The target is a GyrI-like small molecule binding domain-containing protein from Lactobacillaceae.

Target sequence: MKYEWRKQEKTTYATKKQPQLLTIPAQTFMSIHGTGNPNGPEFQTHLQTLYPAAYGLKHAYKQYAQTQACEFDDYVVFPLEGVWSLTIKGQQLDHLDKDEFSYDIMIRVPDFVPNELIAPALAAVKAKKQLPTEQINVQQFDAMQVAQILHLGAYDDEPASFAKIDELVANQGMHRTSKIHREIYLSDARRVAPDKLKTILRYRVASN

Starting binder sequence: MTPKRRLKRLVRRHADPEFLDDFLEIVDLMFGDGDDDEDDEFFEDFDEDDEESLLIFLSAYEKFKRWRRR

The two are predicted to dock like this:
Amino acid sequence: MKYEWRKQEKTTYATKKQPQLLTIPAQTFMSIHGTGNPNGPEFQTHLQTLYPAAYGLKHAYKQYAQTQACEFDDYVVFPLEGVWSLTIKGQQLDHLDKDEFSYDIMIRVPDFVPNELIAPALAAVKAKKQLPTEQINVQQFDAMQVAQILHLGAYDDEPASFAKIDELVANQGMHRTSKIHREIYLSDARRVAPDKLKTILRYRVASN
Amino acid sequence: MTPKRRLKRLVRRHADPEFLDDFLEIVDLMFGDGDDDEDDEFFEDFDEDDEESLLIFLSAYEKFKRWRRR
């Protein structure tokens, strides 16, 4: 059976425009950490490394599933996620300096994929494609309480979406626990335009 | 048609002209610089779901590039 995250995890990847509170279960990611302005060449290199690694892992898993009794023998590659914050220097400035972004870009590893497959798959991708897959870390996130909203459009319009999340969180007697936020990039497959990009905006919360 | 050639056709059809060369370069790096008709073992079962996932990735890349400029 093929695991399809849109169908199997509808709540986590909900496309409702209203803000929501939910619990995200523990998740594993292949991630690359970077700093600086996303328009720089380093960011492009990180993205260009991450996706072949995701497909290399899927390839390794499909081979593994041929020899094992697995409920899922294939899966749809999970959406790109970004964890966004500022460097220590950027946090000390009295203005936003995009050169001081600190970020992790990530692709989720399905829970049913053995973690032992990751390192050999990354080594195979590096050997075959000469990509710097050693920059990829395996990150485990514990379950967390979050507030999230589906955002449509450009970065400059995100403050309005965050304001809607903030209102829900306050009304529910909760608070945001960190200035770090998660972005999950969802789009109509027929369109490649930033004003039509669907992005889940998410941050961690706790009860007051 | 190979997954690489199919994806390049989708990119040429749908991409904003400003980012077309960037997207074609990304596809070449992912699949390798070889013949567009050569098979790639990591992408041998690349289907419509995988094409959609990659188009979503390219849309995110465009968002980050436009974010820089705004």

All structures and binding effects described here are computed estimates that experiments would have to confirm.

## Position 41

Swapping glutamate 41 to serine in a binder loop leaves computed binding essentially unchanged. The glutamate forms a salt bridge with target Lys128 and a backbone hydrogen bond to target His59, whereas serine only grazes His59. These contacts appear dispensable, and the starting design is retained.

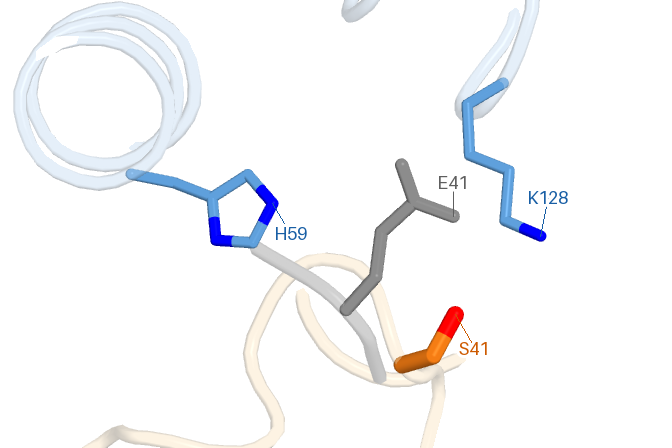
Glutamate 41 to serine near target His59 and Lys128, with the old side chain gray, the new one orange and target residues blue. In every panel, a dashed line is a polar contact in that particular model; the text counts only contacts that most of the models share.

## Position 30

With methionine 30 to phenylalanine, in the binder's second helix, computed binding goes up sharply. Phenylalanine keeps the packing against target Tyr51 and Pro52 and the backbone hydrogen bond to target Lys129, and also reaches target Tyr55. A rigid aromatic ring probably suits this tyrosine-lined surface better than a flexible chain. This mutant becomes the best design so far.

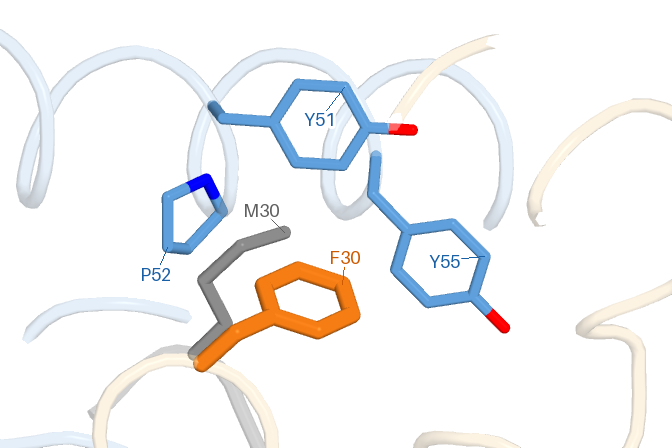
Methionine 30 to phenylalanine, with target Tyr51, Pro52 and Tyr55.

## Position 52

The mutant carrying glutamate 52 to arginine, in the binder's third helix, ranks lower and is set aside. Glutamate lies near the like-charged target Asp188, but arginine lies near target Arg190. On this surface of mixed charge, the reversal seems to trade one repulsion for another.

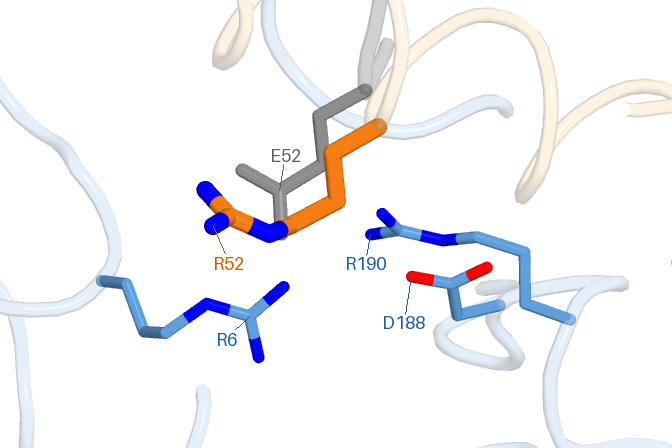
Glutamate 52 to arginine, with target Arg6, Asp188 and Arg190.

## Arginine at position 45

Changing aspartate 45 to arginine in the binder loop has a strongly negative predicted effect. Aspartate forms a salt bridge with target Lys62 and a hydrogen bond to target His59. Arginine keeps neither and merely brushes the histidine, suggesting that this basic patch prefers an acidic partner. Aspartate stays.

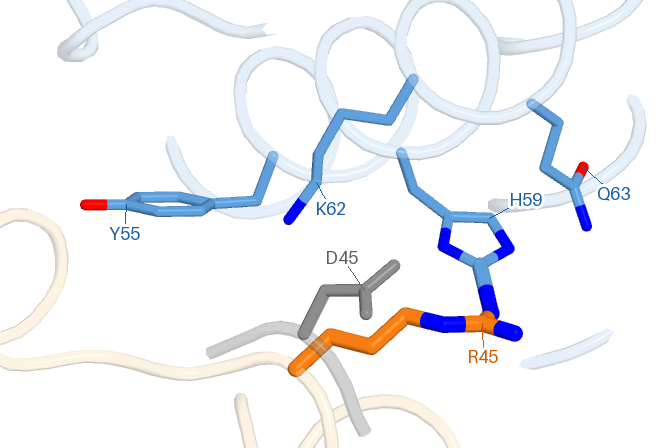
Aspartate 45 to arginine, with target Tyr55, His59, Lys62 and Gln63.

## Positions 31 and 42

When phenylalanine 31 to leucine in the binder's second helix is combined with phenylalanine 42 to isoleucine in its loop, the modelled interface deteriorates markedly. Position 31 loses its backbone hydrogen bond to target Lys129. Position 42 leaves target Tyr55 and settles against target Gly56, His59, Ala124 and Val125, while binder Phe46 loses its backbone hydrogen bond to Tyr55. A shifted loop may be responsible, but the swaps cannot be judged separately, and neither is kept.

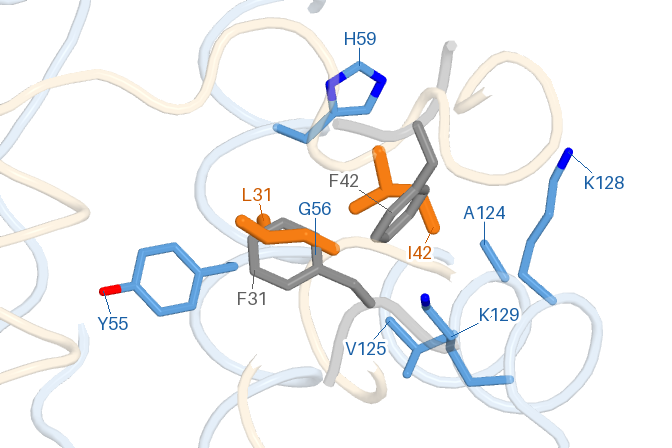
Phenylalanine 31 to leucine and phenylalanine 42 to isoleucine, with target residues including Tyr55, His59, Lys128 and Lys129.

## Positions 42 and 67

Together, phenylalanine 42 to glutamate in the binder loop and tryptophan 67 to arginine in the third helix make the design more likely to bind, by the model. Binder Glu42 gives up contact with target Tyr55 and forms a salt bridge with target Lys128. Binder Arg67 stays against target Tyr155, exchanges target Pro38 and Phe101 for Trp84, and pairs with target Glu183. Each swap places a charge beside its opposite, so either could account for the gain. Both are carried forward.

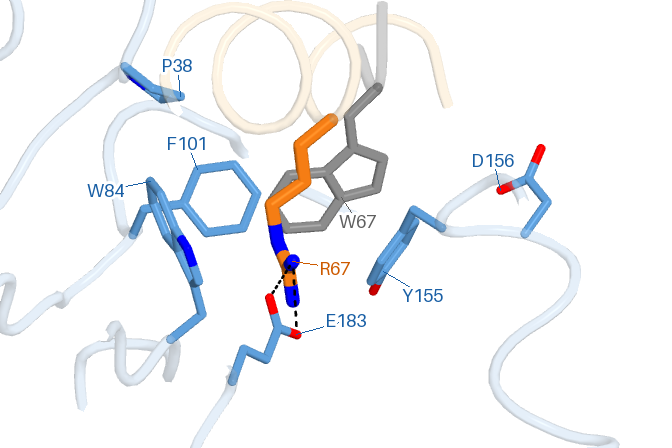
Tryptophan 67 to arginine, with target Pro38, Trp84, Phe101, Tyr155, Asp156 and Glu183.

## Tyrosine at position 45

Computed binding goes down with aspartate 45 to tyrosine in the binder loop. The salt bridge to target Lys62 gives way to a glancing contact. Since both a neutral and a positive replacement rank lower, the negative charge probably matters here, and aspartate is retained.

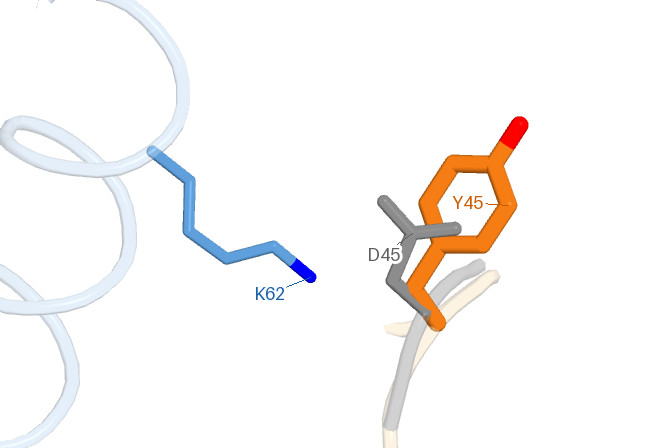
Aspartate 45 to tyrosine, beside target Lys62.

## Position 31

The predicted effect of phenylalanine 31 to alanine, in the binder's second helix, is negative. Phenylalanine only skims target Lys129, and alanine has no persistent target contact, so direct contacts explain little. The ring, which is kept, may instead support the binder's own fold.

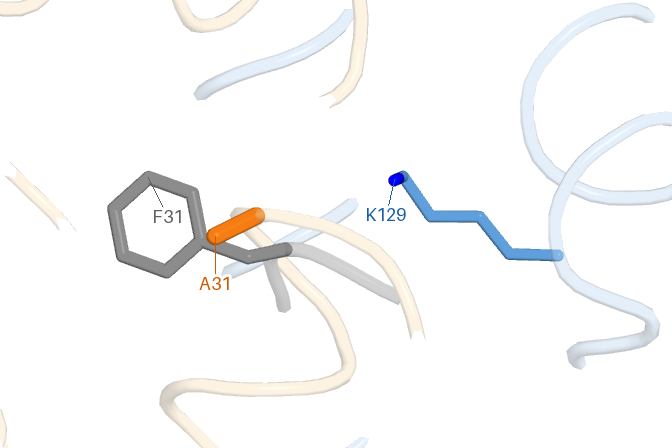
Phenylalanine 31 to alanine, near target Lys129.

## Position 57

Swapping phenylalanine 57 to threonine in the binder's third helix leaves the ranking about level. Threonine still meets target Leu47 and Tyr51 but no longer reaches target Leu80. An aromatic ring therefore seems unnecessary in this background, although the best design so far keeps its phenylalanine.

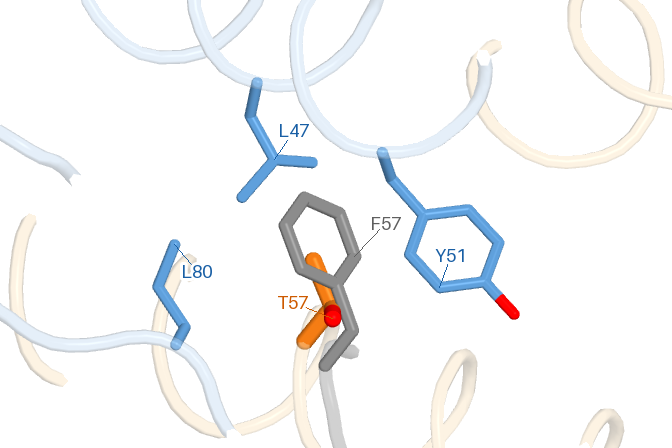
Phenylalanine 57 to threonine, with target Leu47, Tyr51 and Leu80.

## Position 64

With phenylalanine 64 to isoleucine, further along the same binder helix, the modelled interface improves. Both side chains lie against target Phe43, Trp84 and Tyr185. Isoleucine loses target Leu47, Leu80 and Ile105 but gains Pro38, and binder Phe57 now reaches target Ile107. The smaller, branched side chain may let the helix sit better in this hydrophobic pocket. The swap is carried forward.

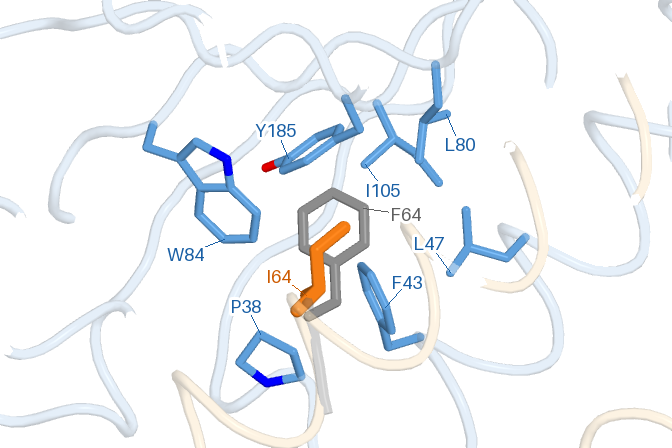
Phenylalanine 64 to isoleucine, with target residues including Pro38, Phe43, Trp84 and Tyr185.

## Position 70

At the binder's C-terminus, arginine 70 to glutamine has a roughly neutral predicted effect. The salt bridge to target Asp156 disappears, while the backbone hydrogen bond to target Lys98 remains. An ion pair at a presumably mobile chain end may contribute little. The swap is not adopted.

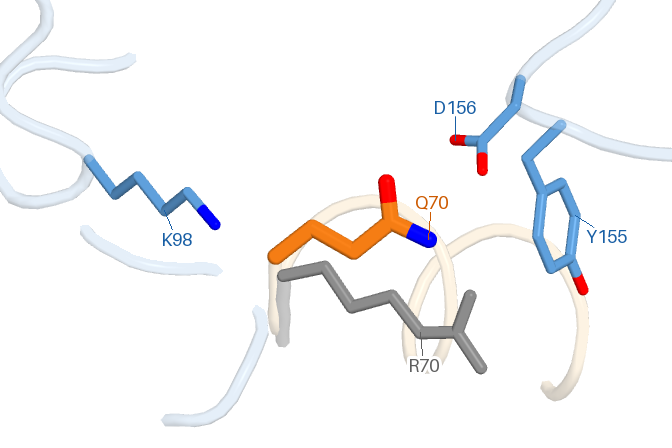
Arginine 70 to glutamine, with target Lys98, Tyr155 and Asp156.

## Positions 29 and 55

A mutant combining leucine 29 to alanine in the binder's second helix with leucine 55 to arginine in its third ranks higher. Alanine preserves the contact with target Gln48. Arginine keeps the leucine's packing against target Arg190 and adds a salt bridge to target Asp188, which may outweigh repulsion from target Arg190 and Arg191. Neither swap is tested alone, and both enter the best design so far.

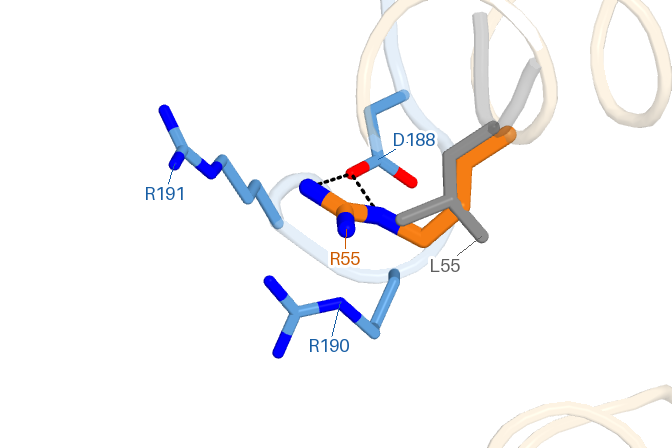
Leucine 55 to arginine, with target Asp188, Arg190 and Arg191.

## Leucine at position 43

Changing phenylalanine 43 to leucine in the binder loop makes binding less likely, by the model. The phenylalanine rests against target Tyr55, which leucine hardly reaches, and neighbouring binder Glu42 loses its salt bridge to target Lys129. The ring may help position the loop, and it stays.

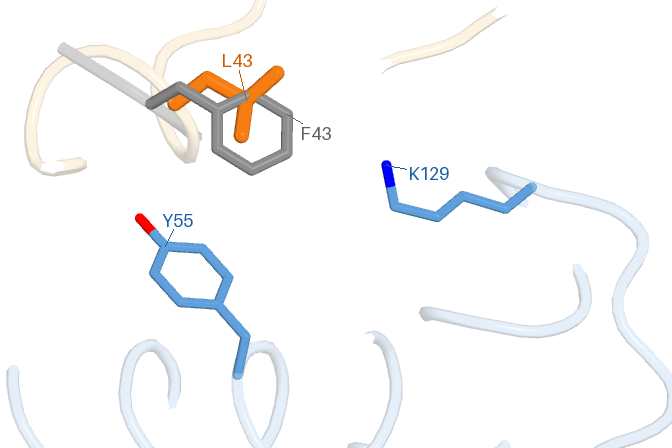
Binder phenylalanine 43 to leucine, with target Tyr55 and Lys129.

## Valine at position 43

With phenylalanine 43 to valine at the same binder site, computed binding also goes down. Valine does maintain contact with target Tyr55, so loss of that contact cannot explain both mutants. A broad aromatic face probably suits the tyrosine better than either aliphatic side chain. Phenylalanine is again retained.

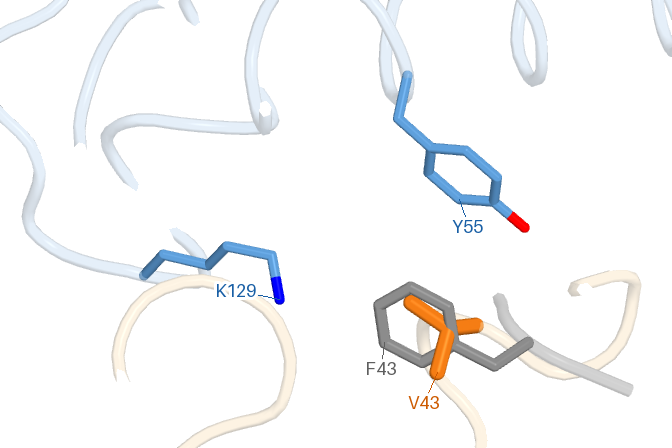
Binder phenylalanine 43 to valine, with target Tyr55 and Lys129.

## Positions 26 and 53

Pairing isoleucine 26 to glutamine in the binder's second helix with serine 53 to asparagine in its third has a negative predicted effect. Glutamine keeps the packing against target Gln48 and adds hydrogen bonds to the target backbone at Gln44 and Gln48. Where serine made only faint contacts, asparagine meets target Tyr51 and bonds to the backbone of target Val77. These gains do not explain the decline, which might reflect the cost of burying polar amides. Both swaps are dropped.

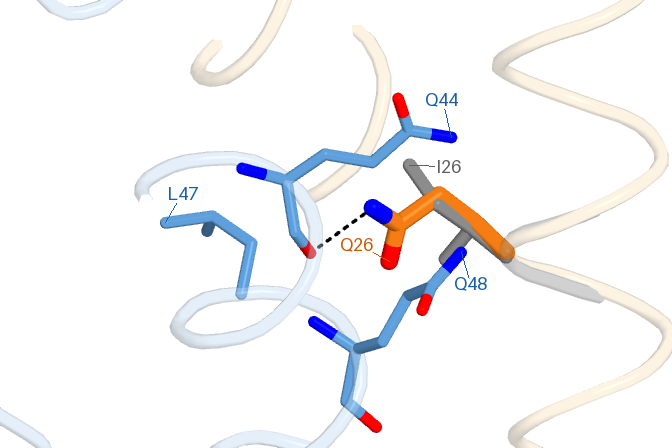
Isoleucine 26 to glutamine, with target Gln44, Leu47 and Gln48.

## Position 61

The mutant with tyrosine 61 to tryptophan, in the binder's third helix, ranks far lower. Tryptophan preserves the hydrogen bond to target Gln44 and the contact with target Leu47, but loses target Phe43. Binder Ile26 also parts from target Gln48, suggesting that the bulkier ring disturbs how the second and third helices sit. Tyrosine is kept.

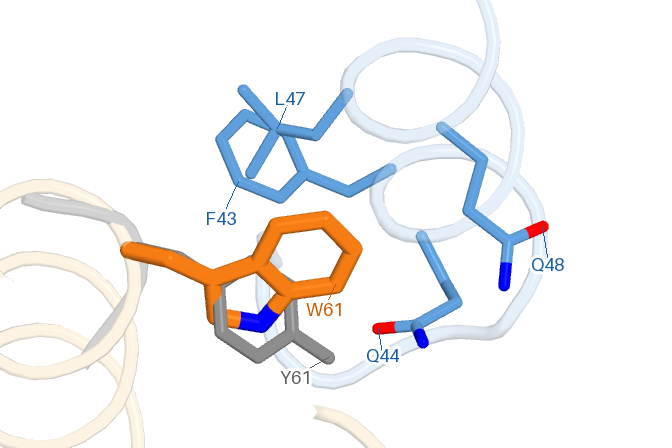
Tyrosine 61 to tryptophan, with target Phe43, Gln44, Leu47 and Gln48.

## Positions 57 and 60

With phenylalanine 57 to tyrosine and alanine 60 to leucine, both in the binder's third helix, the modelled interface deteriorates severely. Tyrosine retains target Leu47 and Tyr51 but loses Leu80 and Ile107, while leucine touches target Leu80 and Tyr185 as alanine did. A buried hydroxyl, extra bulk at position 60, or both may push the helix off this hydrophobic surface. Neither swap is adopted.

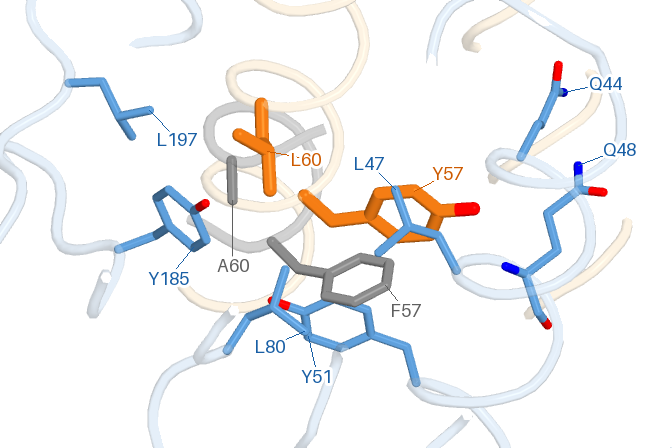
Phenylalanine 57 to tyrosine and alanine 60 to leucine, with target residues including Leu47, Tyr51, Leu80 and Tyr185.

## What the predictions favor

The best design overall ranks far higher than the start. It carries leucine 29 to alanine, methionine 30 to phenylalanine, phenylalanine 42 to glutamate, leucine 55 to arginine, phenylalanine 64 to isoleucine and tryptophan 67 to arginine.

Final binder sequence: MTPKRRLKRLVRRHADPEFLDDFLEIVDAFFGDGDDDEDDEEFEDFDEDDEESLRIFLSAYEKIKRRRRR

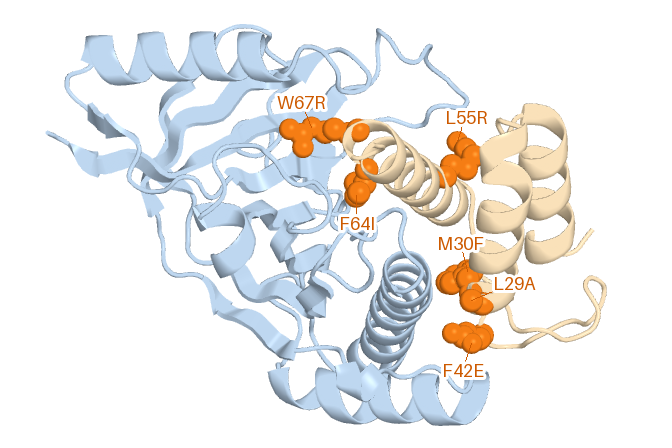
The final complex, with the target pale blue, the binder pale orange and side chains that differ from the start as orange spheres.

The predictions favor aromatic side chains at binder positions 30 and 43, against target Tyr55, and retention of binder Phe31. Along the binder's third helix, they favor a close hydrophobic fit over bulk: isoleucine at 64, tyrosine at 61, and alanine at 60 alongside phenylalanine at 57, where threonine is tolerated in the background tested.

Around this core, the model prefers complementary charges, most clearly binder Asp45 facing target Lys62. Binder Glu42, Arg55 and Arg67 fit the same pattern opposite target Lys128, Asp188 and Glu183, respectively, although each is supported only as part of a double swap. Binder positions 41 and 70 tolerate the neutral polar residues tried. The predictions argue against arginine at 45 or 52, tyrosine at 45, leucine or valine at 43, tryptophan at 61, paired amides at 26 and 53, and enlarging 57 and 60 together.